# Substitutions in a nanobody designed against a glutaredoxin family protein

The starting design is a 126-residue nanobody that sits against a glutaredoxin family protein from a Poribacteria bacterium, mainly through its CDR2 and CDR3 loops. All structures and binding outcomes here are computed, and none is measured.

Target sequence: MVQQEVIIYTKRGDISSELLKKRFNREGVKYKEFDVSTDAEARKEMLELSGGQDIVPVVVMGERVLVGLESGR

Starting design: QVQLVESGGGPVEAGGSLRLSCAASGRTDSIKLMAWFRQAPGKEREFLSVLLMRRGLASIADSVKGRFTMSRDPAKITVYLQMNGLKPEDTAVYYCAAIRGSVSNYLSIVEDYDDWGQGTQVTVSS

The predicted pose of the binder on its target:
């Protein structure tokens, strides 16, 4: 399991998560998605990255961690 | 209360490869992220890569993408930096670091890392 692409944490039904994925797909960005509504370990990881903020999407890209609306850009 | 020990550095010819290891001990269950940095003489520490310890996922800095990869041994708290296509400008002390506390929006912020290894020298000759 070696992933060198963008890592995203999303929730099913979350509008910001869906808009992010639409943009990434349109722009050809390769990403690996973790649905925190069904994956408890992914949710814990998301919370560690967000400083405890229970907000999606969370994106890890290179050296950056983008949280919430900021990640949707 | 976490100790990090790097190994695997040394001299290497340009175009060659090295694999660095960082073994963690102590309260390793508290580690959220492990990262590799490097520091060339007279320069600031440069972020290279991070591994998200819970799921073993890695994110690599653009400057070394395609040449460097980060991984871990699933059986123990050891992370690796595989370096291919080495160039003289890769000459530096390579550091392993860990975050146990808060993660910020930039994984390259040196002050966010709670634990650091002593570093291992990589010297790339032409």
């Amino acid at each position: 399991m070696v992933q060198q692409e963008v890592i995203i944490y999303t929730k099913r039904g979350d509008i910001s998560s869906e808009l992010l994925k639409k943009r990434f797909n349109r722009e050809g960005v390769k990403y690996k998605e973790f649905d925190v509504s069904t994956d408890a370990e992914a949710r814990k990881e998301m919370l560690e990255l967000s400083g405890g903020q229970d907000i999606v999407p969370v994106v890890v890209m290179g050296e950056r961690v983008l949280v919430g609306l900021e990640s949707g850009r | 209360q976490v100790q990090l020990v790097e190994s695997g550095g040394g001299p290497v010819e340009a175009g060659g490869s090295l694999r660095l290891s960082c073994a963690a001990s102590g309260r390793t269950d508290s580690i959220k992220l492990m990262a590799w940095f490097r520091q060339a003489p007279g320069k600031e520490r440069e972020f290279l890569s991070v591994l998200l310890m819970r799921r073993g996922l890695a994110s690599i800095a653009d400057s070394v993408k395609g040449r460097f990869t980060m991984s871990r041994d699933p059986a123990k708290i050891t992370v690796y930096l595989q370096m291919n296509g080495l160039k003289p400008e890769d000459t530096a002390v390579y550091y392993c670091a860990a975050i146990r506390g808060s993660v910020s929006n930039y994984l390259s912020i040196v002050e966010d890392y709670d634990d650091w290894g002593q570093g291992t020298q990589v010297t790339v000759s032409s």

Residues are numbered sequentially along each chain, without an antibody numbering scheme. CDR2 meets an acidic target helix bearing Glu41, Glu45 and Glu48, and reaches the target's Ile7 and Phe34 on nearby strands. CDR3 makes backbone hydrogen bonds with the target's Glu63 and Val65. The binder's Lys32, in CDR1, and its framework residues Phe47 and Ile60 add further contacts. Each design below is built from the best design so far, and every substitution is in the binder.

1. Leu52Asn replaces a CDR2 leucine that rests against Glu45 and Leu49 of the target helix. Predicted affinity falls sharply, and the starting design is kept. The variant has no reliable pose, so its contacts are unknown. Asparagine is close to leucine in size but polar, which suggests that the loss of hydrophobic contact is the problem.

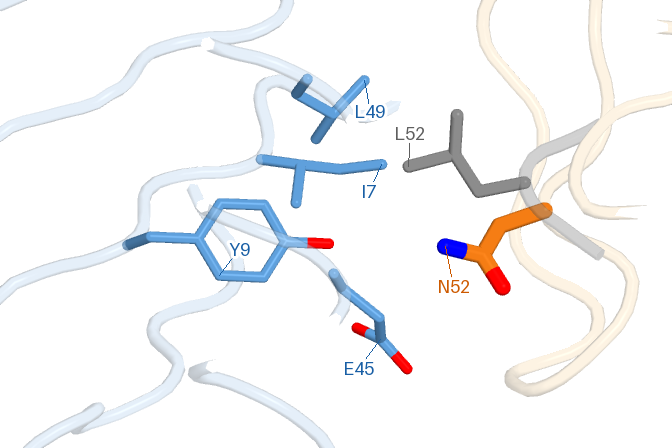
Leu52Asn, with the old side chain in gray, the new one in orange, and target residues Ile7, Tyr9, Glu45 and Leu49 in blue. Each close-up shows one of several predicted models, with close polar atoms joined by dashes; the text counts only contacts that most of the models share.

2. Arg54Ser shortens a CDR2 residue that forms salt bridges with the target's Glu41 and Glu48 and lies against its Glu45 and like-charged Lys44. Computed binding goes down. No dependable pose emerges, but a short, neutral serine cannot make those bridges, and they probably outweigh any repulsion from the lysine.

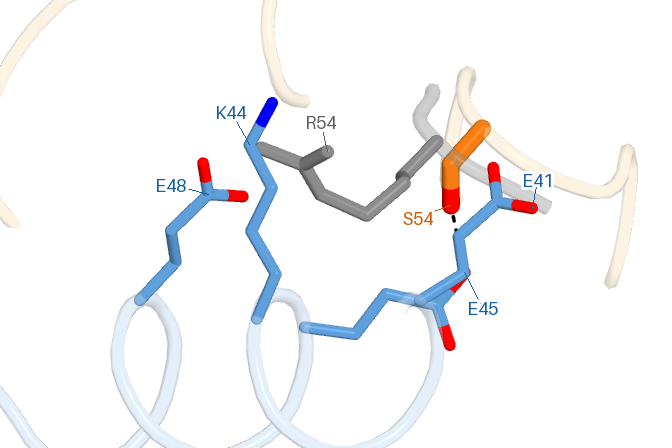
Arg54Ser beside target residues Glu41, Lys44, Glu45 and Glu48.

3. Ser59Thr adds a methyl group to a CDR2 serine that hydrogen bonds to the backbone of the target's Gly62. The predicted effect is negative. Threonine makes the same bond, so the contacts do not explain the result; its branched shape may fit less easily beside this target loop.

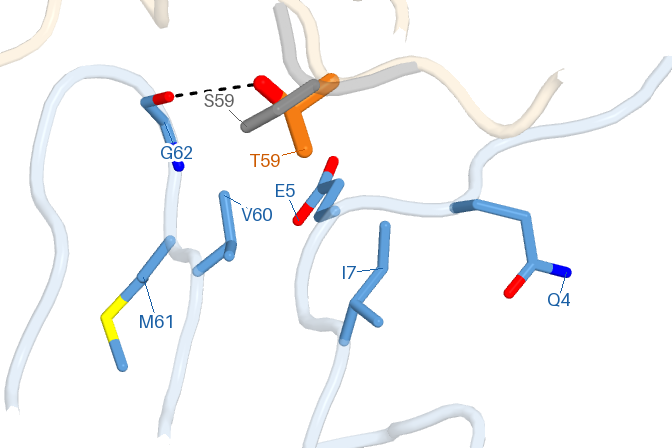
Ser59Thr with target residues including Val60, Met61 and Gly62.

4. Arg54Ala and Ser59Thr together alter the arginine that bridges the target's Glu41 and Glu48 and the serine bonded to its Gly62. The pair is predicted to be harmful, and the binder cannot be placed with confidence. Alanine offers no charge to the helix, but Ser59Thr is already unfavorable alone, so the alanine's share is uncertain.

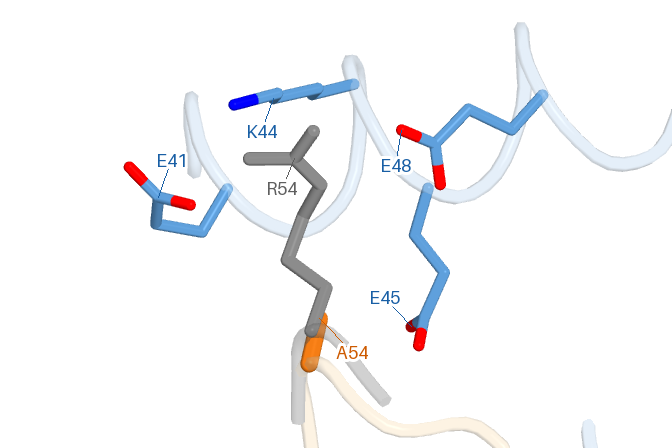
Arg54Ala near target residues Glu41, Lys44, Glu45 and Glu48.

5. Gly56Leu puts a bulky side chain at a CDR2 position with no consistent target contact. Predicted affinity falls, leaving the starting design as the best design so far. There is no trustworthy pose to explain why. Glycine allows backbone angles that leucine disfavors, so it may help shape the loop for its neighbors.

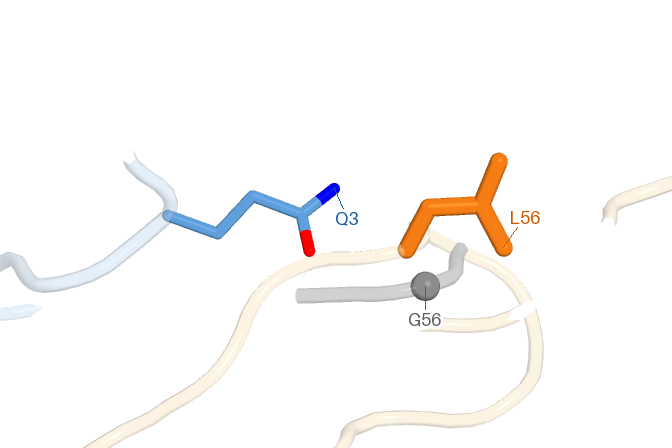
Gly56Leu shown with target residue Gln3.

6. Tyr106Asp exchanges a CDR3 aromatic ring, which leans on the target's Arg64, for a short acidic side chain. Computed binding goes up greatly, and this becomes the best design so far. The aspartate only grazes the target's Glu63, and the binder's Ser108 loses its hydrogen bond to that glutamate. No salt bridge to the target's Arg64 appears, so the contacts do not account for the gain. Perhaps the loop settles more easily without the bulky ring.

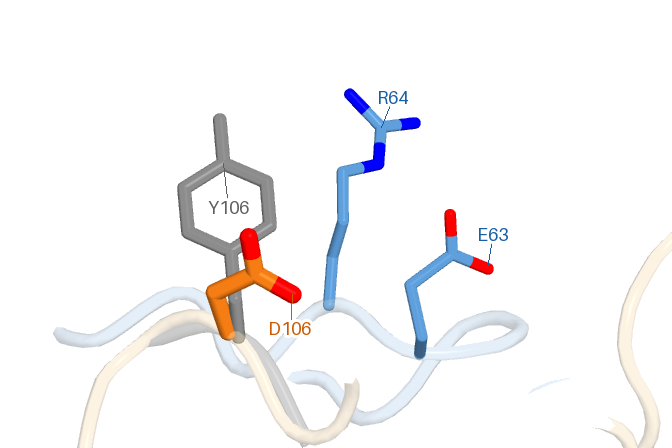
Tyr106Asp alongside target residues Glu63 and Arg64.

7. With Asp106 carried forward, Arg54Trp and Arg55Tyr make two CDR2 arginines aromatic. The first bridges the target's Glu41 and Glu48; the second bridges its Asp39 and Glu45 and lies against its Phe34, Glu41 and Ala42. The predicted effect is strongly negative. Tryptophan touches the target's Glu45 and tyrosine its Phe34, but the salt bridges are gone. Extra packing by the binder's Leu52 and Leu57 does not compensate, suggesting that this acidic patch needs positive charge more than bulk.

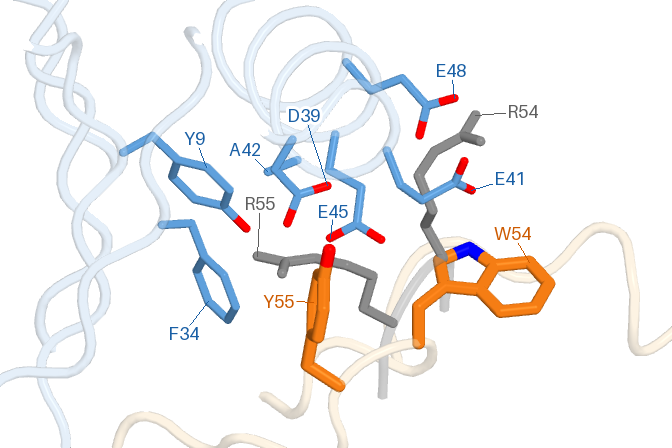
Arg54Trp and Arg55Tyr with target residues including Phe34, Asp39, Glu41, Glu45 and Glu48.

8. Leu107Asp and Ser108Arg change two CDR3 residues that both touch the target's Glu63. The leucine also pairs backbones with that glutamate and contacts the target's Val65. Predicted affinity falls steeply, and no convincing pose is found. Aspartate would put negative charge beside a glutamate and a hydrophobic valine, while arginine may crowd the site, but their effects cannot be separated.

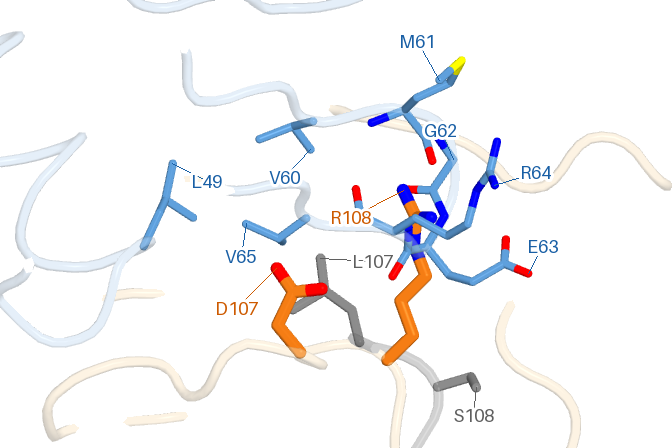
Leu107Asp and Ser108Arg, overlaid on the earlier design's pose, with target residues including Glu63, Arg64 and Val65.

9. Asn105Leu replaces a CDR3 residue whose backbone hydrogen bonds to that of the target's Val65. Computed binding goes down. Leucine keeps the bond and adds packing against the valine, but in CDR2 the binder's Arg55 loses its salt bridge to the target's Glu45. A local gain may thus come at a greater cost elsewhere.

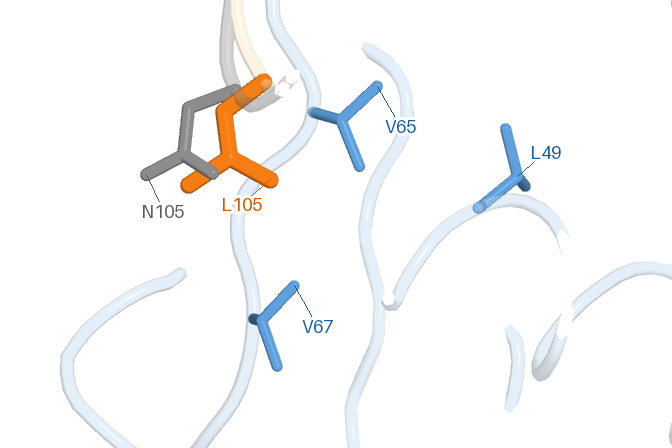
Asn105Leu near target residues Leu49, Val65 and Val67.

10. Leu52Arg puts a charge where leucine meets the target's Glu45 and Leu49, while Asp112Gln neutralizes a CDR3 residue with no lasting target contact. This design is predicted to be very harmful, and its pose is uncertain. Losing the hydrophobic leucine is a plausible cause, although this pair alone cannot establish that.

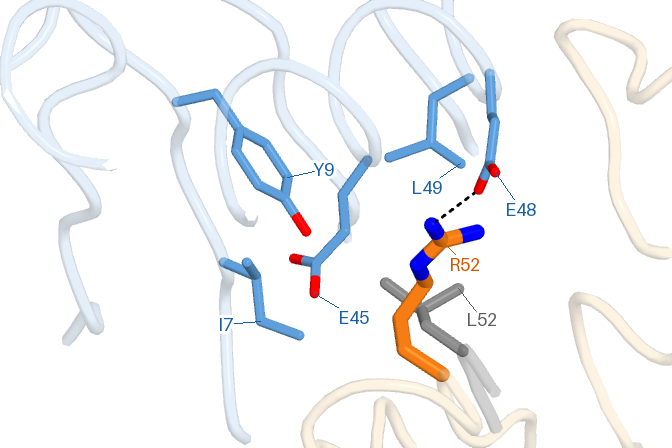
Leu52Arg with target residues Ile7, Tyr9, Glu45, Glu48 and Leu49.

11. Leu57Gly removes a CDR2 side chain that rests on the target's Ile7 and Phe34, and Asp106Thr replaces the aspartate that grazes its Glu63. Predicted affinity rises, and both substitutions pass into the best design so far. The new residues only brush those same partners. Elsewhere, the binder's Arg54 gains a backbone hydrogen bond to the target's Glu45 and packing against its Glu48. The binder's Arg55 gains packing against the target's Asp39 but loses the salt bridge to its Glu45. Glycine may let CDR2 settle better on the helix, though neither substitution can be credited alone.

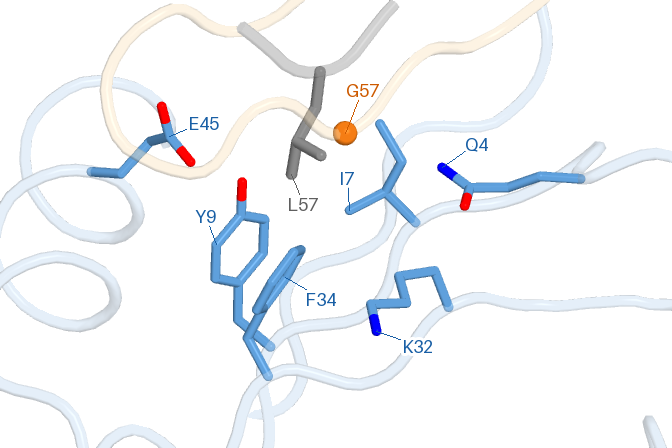
Leu57Gly with target residues including Ile7, Tyr9, Phe34 and Glu45.

12. Asn105Leu is now made alongside Gly57 and Thr106, where the asparagine both touches the target's Val65 and pairs with its backbone. The substitution is predicted to be harmless, with no clear benefit, and is not kept. Leucine reproduces both contacts, and this time nothing is lost elsewhere. That may explain the difference from design 9: a substitution's effect can depend on the surrounding sequence.

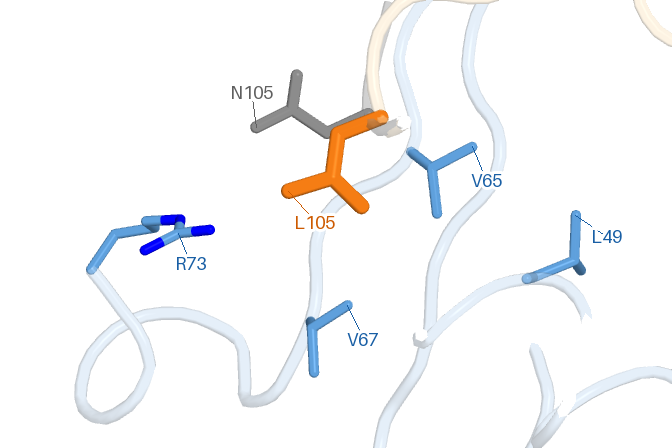
Asn105Leu beside target residues Leu49, Val65, Val67 and Arg73.

13. Val103Ile enlarges a CDR3 residue that just reaches the target's Glu48 and Leu49, and Asn105Leu again changes the partner of the target's Val65. Computed binding stays about level, so neither is carried forward. Isoleucine makes fuller contact with both helix residues, and leucine preserves the asparagine's contacts. The added packing appears to bring little benefit.

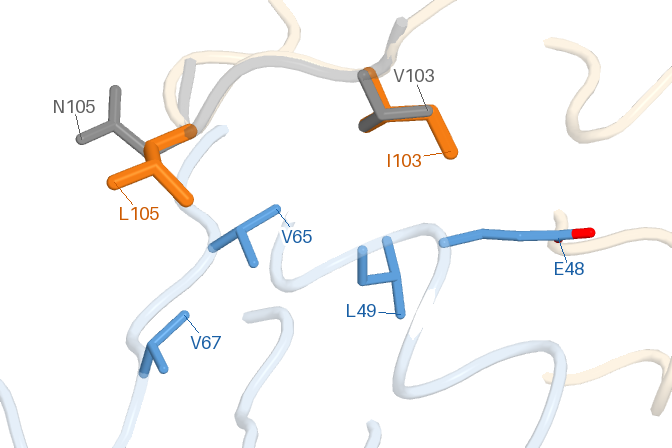
Val103Ile and Asn105Leu with target residues Glu48, Leu49, Val65 and Val67.

14. Leu52Arg, on its own, replaces a leucine now nestled among the target's Ile7, Tyr9, Glu45 and Leu49. Computed binding goes down sharply. Arginine forms a hydrogen bond to the target's Tyr9 and a salt bridge to its Glu45, but no longer meets its Leu49. The binder's Lys32, Ala58 and Ser59 gain polar contacts, while its Arg54 loses contact with the target's Lys44 and the backbone bond to the target's Glu45. Fitting a long, charged group into a largely hydrophobic site probably costs more than the new bonds return.

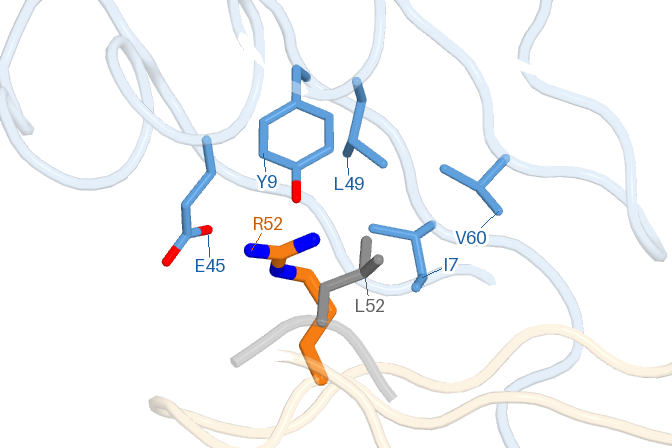
Leu52Arg among target residues Ile7, Tyr9, Glu45, Leu49 and Val60.

15. Arg54Lys keeps the positive charge that bridges the target's Glu41 and Glu48, and Asn105Asp adds a negative one against its Val65. The predicted effect is negative. Lysine bridges only the first glutamate, and aspartate keeps the backbone bond but loses its packing against the valine. New contacts from the binder's Ser59 and Ile60 do not make up the difference. Arginine's broad charged tip may span the glutamates better, though either substitution could be responsible.

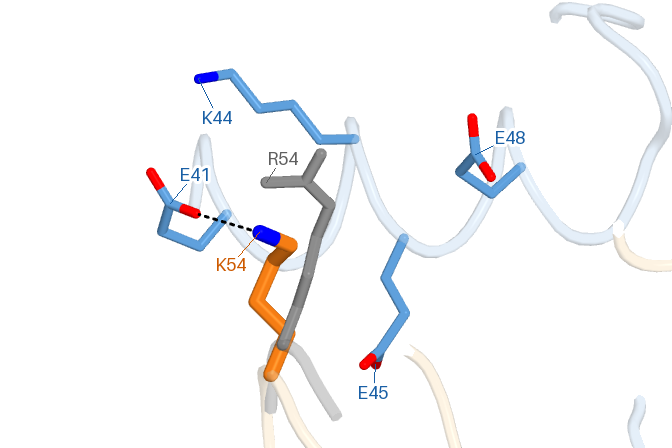
Arg54Lys beside target residues Glu41, Lys44, Glu45 and Glu48.

16. Leu52Lys replaces the leucine lying among the target's Ile7, Tyr9, Glu45 and Leu49, and Arg54Tyr replaces the arginine bridging its Glu41 and Glu48. Predicted affinity falls a long way. Without a reliable pose, the likely reading comes from earlier designs: the pair adds charge at a hydrophobic site and removes it from an acidic one.

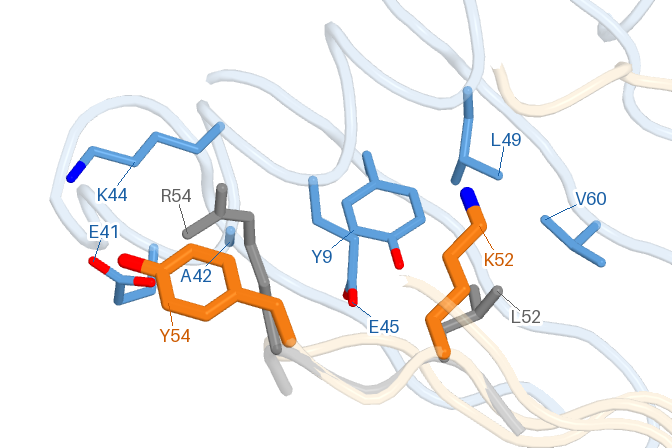
Leu52Lys and Arg54Tyr, overlaid on the earlier design's pose, with target residues including Tyr9, Glu41, Glu45 and Leu49.

The best design overall is design 11, which differs from the start by Leu57Gly and Tyr106Thr. Its predicted affinity is far higher than the starting design's, and its interface is modelled with confidence.

Final design: QVQLVESGGGPVEAGGSLRLSCAASGRTDSIKLMAWFRQAPGKEREFLSVLLMRRGGASIADSVKGRFTMSRDPAKITVYLQMNGLKPEDTAVYYCAAIRGSVSNTLSIVEDYDDWGQGTQVTVSS

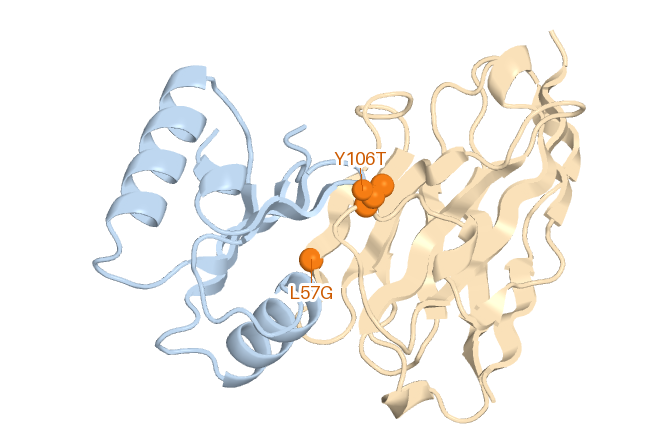
The final complex, with the target in pale blue, the binder in pale orange and the Leu57Gly and Tyr106Thr sites as orange spheres.

Against this target, the predictions favor a CDR2 that combines a hydrophobic anchor with positive charge. The binder's Leu52 fits among the target's Ile7, Tyr9 and Leu49, while its Arg54 and Arg55 pair with the target's Glu41, Glu48 and Asp39. Glycine is preferred to leucine at binder position 56, and serine to threonine at 59. Glycine at 57 is favored in combination with threonine at 106.

In CDR3, the predictions favor a small polar residue over tyrosine at position 106. Around it, the binder's Asn105 and Leu107 pair backbones with the target's Val65 and Glu63, and its Ser108 hydrogen bonds to that glutamate in the final design. Extra hydrophobic bulk at binder positions 103 and 105 brings no predicted gain.

The changes to avoid, by these predictions, are a polar or charged residue at binder position 52, loss of Arg54 alone or together with Arg55, and charged replacements at 107 and 108 together.